# Nanobody variants against cytidine deaminase

The target is cytidine deaminase: MTDPDLTQAALDARARAHAPYSRFQVGAALRTIDGDIITGANVESASYGLSCCAERVTLFKAMTDGHSNFTAMAIASPGGAPPCGACRQLLAEQAPTATLHLIDSDNPESTTETTTQTLLPNAFTGDQLPSDD

The starting nanobody, numbered sequentially rather than by an antibody scheme: EVQLVESGGRLVRTGGSLRLSCAASGDISSFFSMGWFRQAPGKEREVVAEILVRKDNTWHADFVKGRFTISRDNAKNTVYLQMNSLKPEDTAVYYCAALEVRGSYIYAAHWGQGTQVTVSS

This is the structural model for those sequences.
Amino acid sequence: MTDPDLTQAALDARARAHAPYSRFQVGAALRTIDGDIITGANVESASYGLSCCAERVTLFKAMTDGHSNFTAMAIASPGGAPPCGACRQLLAEQAPTATLHLIDSDNPESTTETTTQTLLPNAFTGDQLPSDD
Amino acid sequence: EVQLVESGGRLVRTGGSLRLSCAASGDISSFFSMGWFRQAPGKEREVVAEILVRKDNTWHADFVKGRFTISRDNAKNTVYLQMNSLKPEDTAVYYCAALEVRGSYIYAAHWGQGTQVTVSS
């Protein structure tokens, strides 16, 4: 494992998931440039459209706490699923250079390392247009 | 109350090696991890390496990868940083820290006093 603190934090965070409908527990851990780790887990709602993935819960918590520079995120789920398209876009906006660790919670030694840029290589972030100002 | 005391910092030439030690005065078994941080003059403190308390899994920042190695000796309640192939850019005060879980955060809750490492050309 290339980031065992972050990996373990994401795995531990799965226990805090509120997923009564899917029973699919996802934990996420976000590392700030200052060395803090902020964790979160998915929250499901019976109300249509209110469910929130672990990545989003964690990023929104970090952002509203005043953090803005993120170096890595670990995401732990059964099977090690990558983030969905909405979460990839949020990562591209808020953690564009972050290393991503996709952890299979059933086999946590088997971790996929990738980057925000690899997962969404053509994301529209505005940096390709406004930087010519 | 856990106290952390760093030692081993000194002047060393470029390409040299050095080992830093961090002795803990109390039981470290309840912490999430232990880590080394550094702060160069005029720069912000940055994480160098971390080791899980529950496991011997380690992490190293990219700027030291392959050159520095974190380790620990549980019998001595001590964490080490082996520093090889030192560069002038590694000149900093090095701090040992113990990381705690508090709610959704894991953060450095206990810090040592720091030890100065100076790398000359």

Every structure and every verdict on binding here comes from computation, not from experiment.

## 1. Y105M and I106P

Both replacements fall in the binder's CDR3. Y105 rests on target I38 and hydrogen-bonds to target D65 and H67, while I106 lies against target A9 and I37 and pairs its backbone with that of I37.

Swapped into the starting design, the pair is predicted to impair binding. The mutant cannot be placed reliably on the target. Methionine lacks tyrosine's hydroxyl and proline lacks a backbone NH, so either could cost hydrogen bonds. The start remains the incumbent, the best design so far.

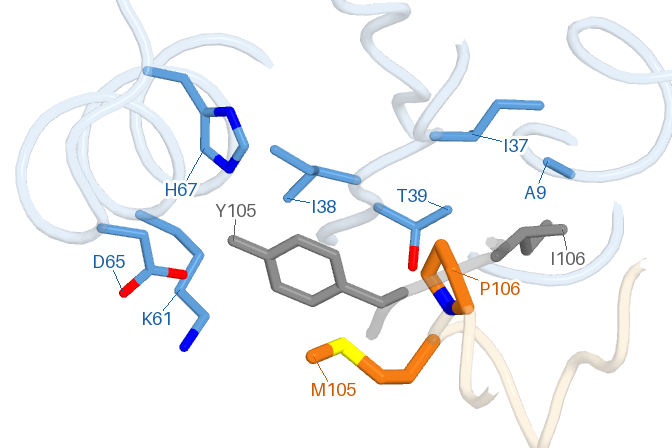
Y105M and I106P are laid onto the earlier pose, with old side chains gray, new ones orange, and target residues, including I37, I38, D65 and H67, blue. Here and below, any dashes link polar atoms that lie close in one sampled model; only those that persist from model to model count as bonds in the text.

## 2. K55N and T58N

In the binder's CDR2, K55 hydrogen-bonds to target Q8, and T58 only grazes target P4.

Swapping in K55N and T58N is expected to make the nanobody a stronger binder, and this mutant becomes the incumbent. N55 has no lasting contact, and N58 still just brushes P4. Elsewhere, binder R54 now leans on target Q8, and binder Y105 on target D65. The gain may come from this closer seating, but neither replacement can be credited alone.

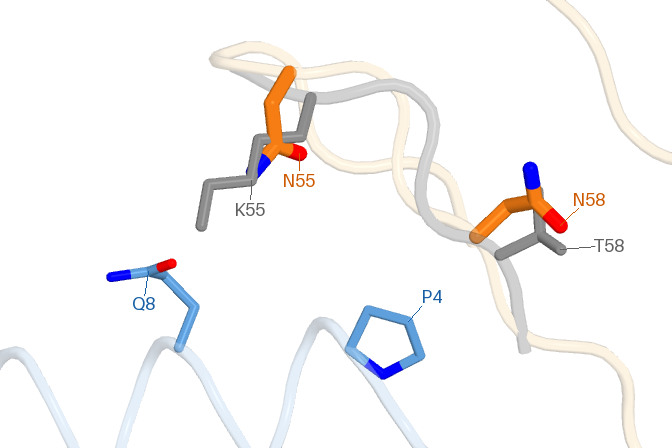
K55N and T58N are shown with target P4 and Q8.

## 3. S104D

S104, in the binder's CDR3, hydrogen-bonds through its backbone to target T39, including a main-chain pairing.

The S104D variant looks like a far worse binder than the incumbent in the prediction, and is dropped. No dependable binding mode emerges. Backbone pairing holds this position close to the target, where a charged carboxylate is probably hard to accommodate.

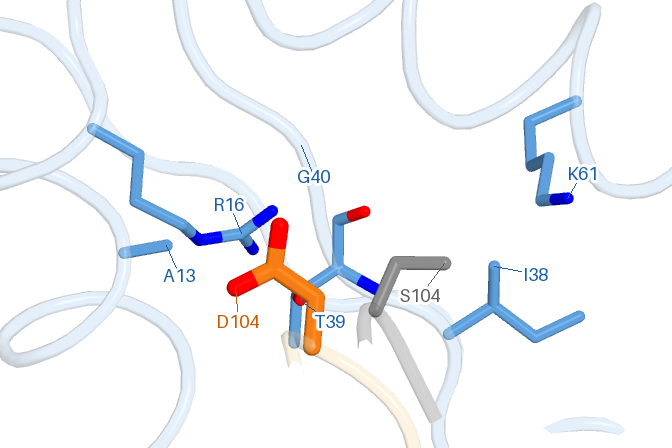
S104D is laid onto the earlier pose, near target R16, I38, T39 and K61.

## 4. Y105F

Binder Y105 sits against target I38 and D65 and hydrogen-bonds to D65 and H67. Phenylalanine is the same ring without the hydroxyl.

Built from the incumbent, Y105F is predicted to be much the weaker binder, so tyrosine stays. The mutant's placement is uncertain. Since only the hydroxyl is removed, the ring's ability to hydrogen-bond seems to matter at this partly polar patch.

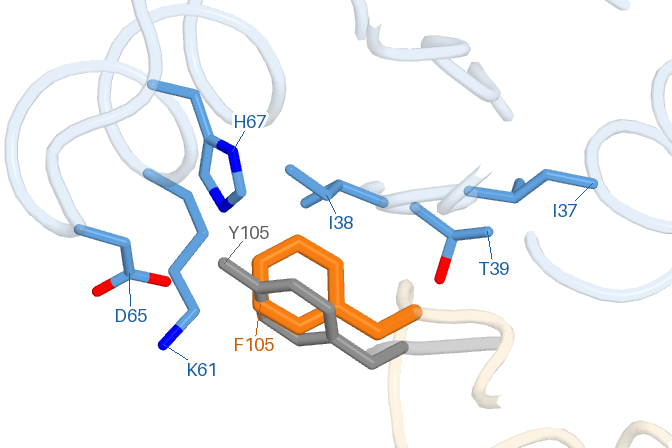
Y105F is superposed on the earlier pose, beside target I38, D65 and H67.

## 5. L99K

L99, early in the binder's CDR3, makes only glancing contact with target D5.

Introduced into the incumbent, L99K boosts predicted binding and is carried forward. K99 hydrogen-bonds to the backbone of target G35, although it also approaches the positive charge of target R31. A long polar side chain apparently suits these surroundings better than leucine, enough to outweigh any repulsion.

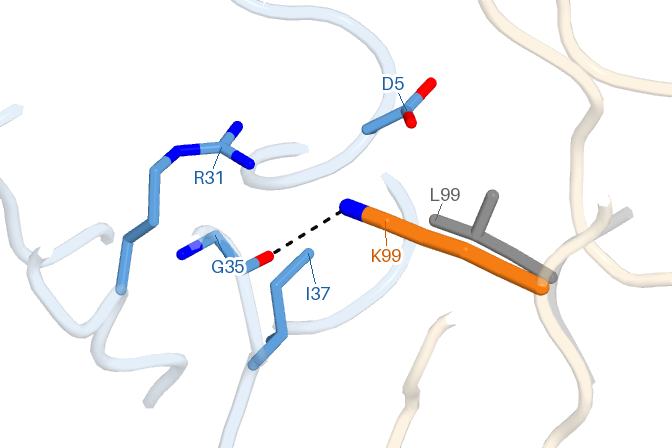
L99K is shown with target D5, R31, G35 and I37.

## 6. I106P

Binder I106 contacts target A9 and I37 and shares a main-chain hydrogen bond with I37. This time I106P is the only replacement.

Swapping it in is expected to leave the nanobody a far weaker binder, and the incumbent stands. No credible complex results. Proline cannot donate a backbone hydrogen bond and restricts the chain's shape, so it probably disrupts pairing with the target strand.

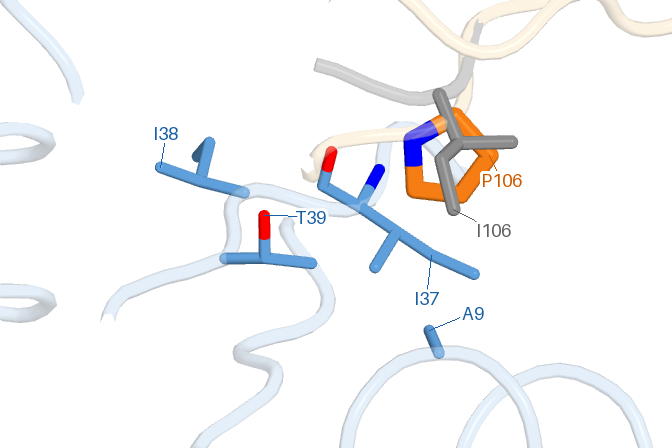
I106P is laid onto the earlier pose, with target A9, I37, I38 and T39.

## 7. N57L and Y105W

Binder N57, in CDR2, skims target M1 and P4. Binder Y105 has its ring on target I38 and D65 and its hydrogen bonds to D65 and H67.

As modelled, the N57L and Y105W variant looks like a much worse binder than the incumbent, and is set aside. It has no well-defined position on the target. Tryptophan may be too bulky for the tyrosine site, though N57L could also contribute.

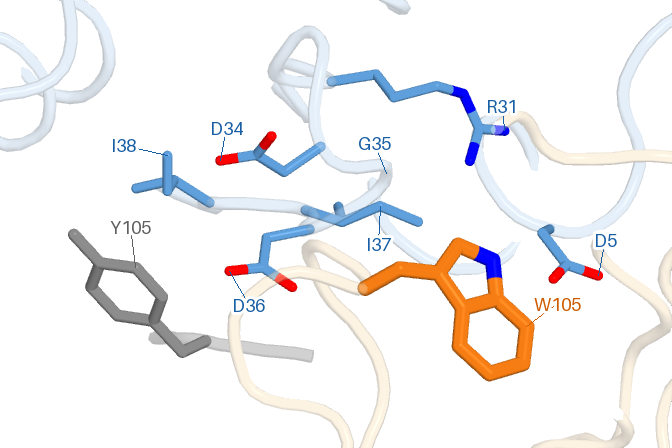
Y105W is superposed on the earlier pose, with target residues including D36, I37 and I38.

## 8. F32Q and K99N

F32, in the binder's CDR1, covers D5, Q8 and A9 on a target helix. Binder K99 bonds to the backbone of target G35, close to target R31.

The mutant with F32Q and K99N is computed to be by far the weaker binder, so the incumbent holds. Its contacts cannot be assigned with confidence. Glutamine gives up a flat hydrophobic face and asparagine lacks lysine's reach, and either loss might be responsible.

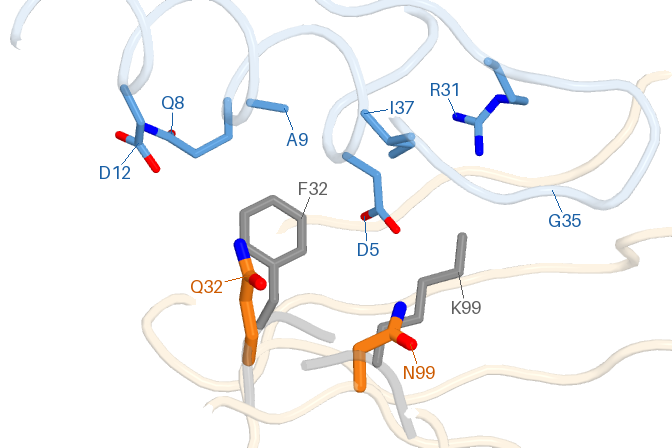
F32Q and K99N are laid onto the earlier pose, near target D5, Q8, A9, R31 and G35.

## 9. I106H

The binder's I106 side chain meets both A9 on the target helix and I37 on the target strand.

Placed in the incumbent, I106H is predicted to impair binding severely and is not kept. The mutant finds no convincing fit. Unlike proline, histidine retains the backbone NH, which suggests that the side chain matters too: a polar ring probably suits this aliphatic spot poorly.

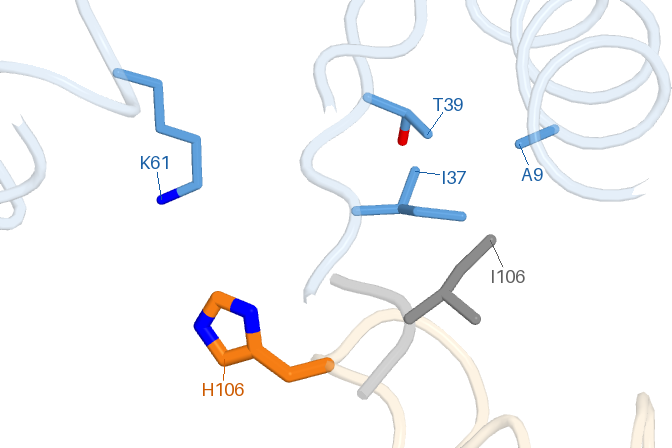
I106H is superposed on the earlier pose, with target A9, I37, T39 and K61.

## 10. S104T

In the incumbent, binder S104 makes its backbone hydrogen bonds to target T39 and also rests against target K61.

Swapping in S104T is expected to leave the nanobody about as good a binder, and serine is retained. T104 keeps the same contacts, while binder Y107 gains contact with target D36. The extra methyl group seems to be tolerated, consistent with a site that accepts small, neutral side chains and relies mainly on the backbone.

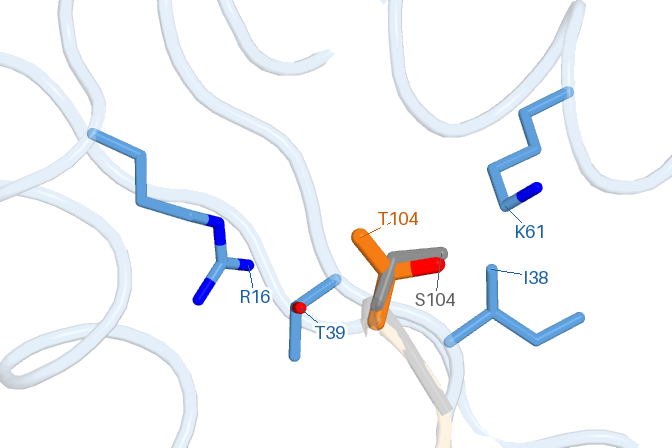
S104T is shown with target R16, I38, T39 and K61.

## 11. F32L

The ring of binder F32 spans target D5, Q8 and A9. Leucine is also hydrophobic, but is smaller and branched.

The F32L variant looks like a worse binder than the incumbent in the prediction, so phenylalanine stays. L32 still touches D5 and Q8 but loses A9. Less complete coverage of the helix is the likely cost.

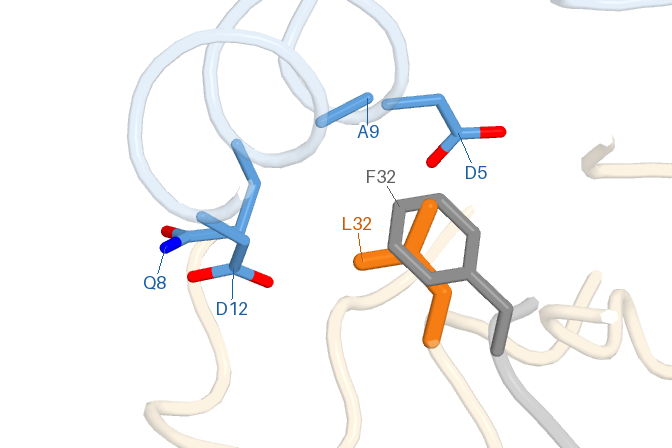
F32L is shown with target D5, Q8, A9 and D12.

## 12. A108Y

A108, in the binder's CDR3, lies just within reach of target D36.

Built from the incumbent, A108Y is predicted to be much the stronger binder, and it takes over as incumbent. Y108 makes no persistent contact with the target, and the only new feature is that binder E50 comes near the like-charged target D3. The contacts do not explain the gain. Tyrosine might steady the CDR3 loop, but that is conjecture.

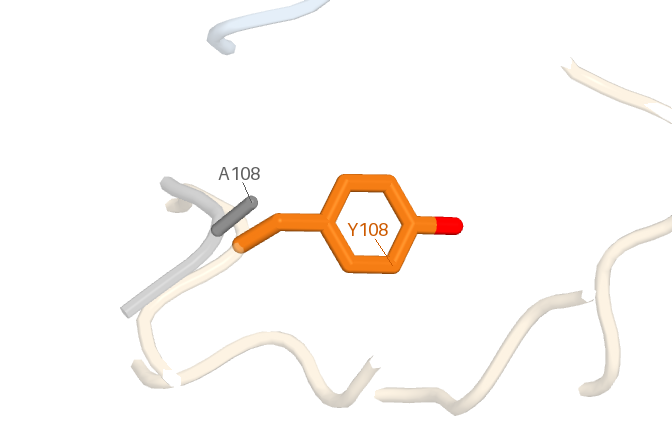
A108Y is shown with no target residue close enough to draw.

## 13. F32I and Y105L

Binder F32 lies across target D5, Q8 and A9. Binder Y105 now presses on target I38, K61 and D65, and still hydrogen-bonds to D65 and H67.

Swapped into the incumbent, F32I and Y105L sharply impair predicted binding, and both are discarded. No trustworthy arrangement of the complex appears. Each trades a ring for a smaller aliphatic group, and the earlier F32L and Y105F mutants suggest that both could contribute.

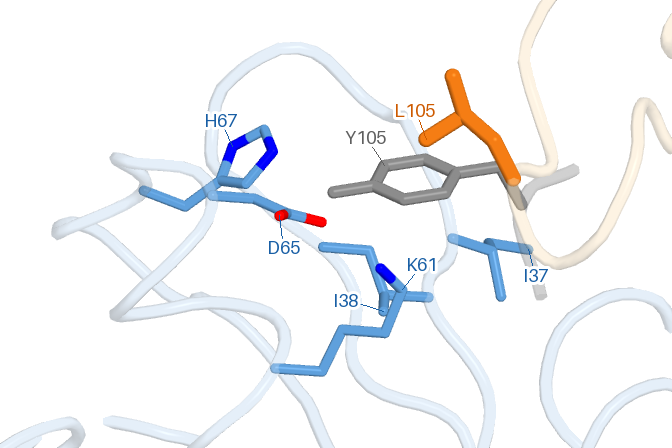
Y105L is laid onto the earlier pose, beside target I38, K61, D65 and H67.

## 14. F32Y and L52K

These binder positions share the target helix: F32 contacts D5, Q8 and A9, while L52, in CDR2, contacts P4, D5 and Q8.

Swapping in F32Y and L52K is expected to leave a far weaker binder, so the incumbent is unchanged. How the mutant would sit is unresolved. Although lysine might pair with target D5, burying its charge or the new hydroxyl in this packed patch could be costly. The two effects cannot be separated.

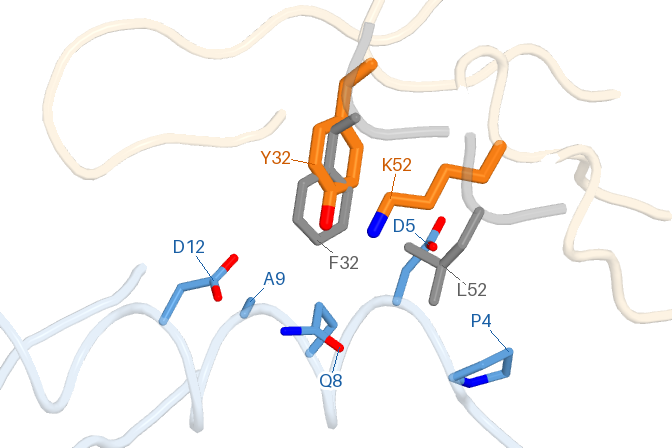
F32Y and L52K are shown with target P4, D5, Q8, A9 and D12.

## 15. R54K and Y105H

Binder R54 lies along target Q8 and forms a salt bridge with target D12. Binder Y105 contacts target I38, K61 and D65, with hydrogen bonds to D65 and H67.

As modelled, the R54K and Y105H variant looks like neither a better nor a worse binder than the incumbent, which stays. K54 only brushes Q8 and D12. H105 rests on target D36 and I38 and hydrogen-bonds to D36. A polar ring with a new partner may explain why histidine is tolerated where phenylalanine is not, though the two replacements could also offset each other.

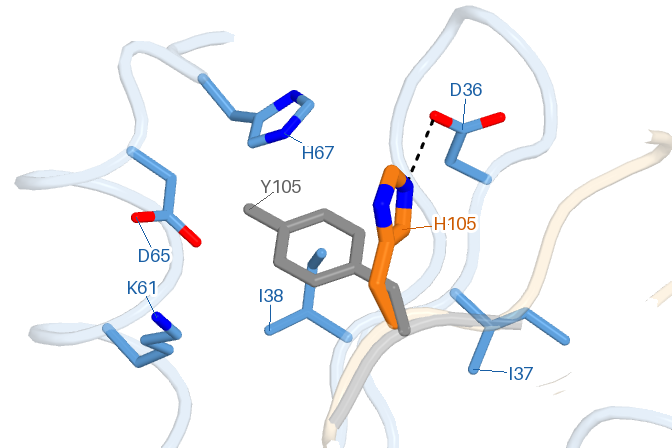
Y105H is shown with target residues including D36, I38, D65 and H67.

## The resulting design

The best design is mutant 12, which carries K55N, T58N, L99K and A108Y. It is predicted to bind far better than the start, and its interface is modelled with confidence.

Its sequence is: EVQLVESGGRLVRTGGSLRLSCAASGDISSFFSMGWFRQAPGKEREVVAEILVRNDNNWHADFVKGRFTISRDNAKNTVYLQMNSLKPEDTAVYYCAAKEVRGSYIYYAHWGQGTQVTVSS

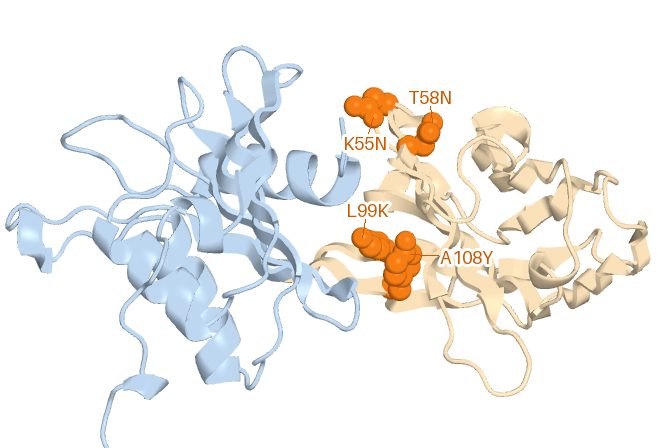
The whole final complex is shown with the target pale blue, the binder pale orange, and side chains that differ from the start as orange spheres.

## What this target wants from a binder

The predictions favor a CDR3 whose backbone pairs with the target strand at I37 and T39. Along that stretch, the binder does best with a small neutral residue at 104 (serine or threonine), a hydrogen-bonding ring at 105 (tyrosine, or histidine as tested alongside R54K) and hydrophobic isoleucine at 106.

On the target helix, they favor hydrophobic cover from binder F32 and L52, with N57 and W59 against target P4. Polar contacts surround this patch. Binder S33 hydrogen-bonds to target D5, and K99, preferred over leucine, forms a salt bridge with D5 in the final model. Binder R54 pairs with target D12, although that bridge may be dispensable. Tyrosine at 108 and the asparagine pair at 55 and 58 are also favored, despite little direct contact.

The predictions argue against aspartate at 104, phenylalanine at 105, proline or histidine at 106, and leucine at 32. Methionine, leucine or tryptophan at 105, the other replacements tried at 32, and L52K, N57L and K99N fare poorly too, but appear only in double mutants, so their individual effects remain uncertain.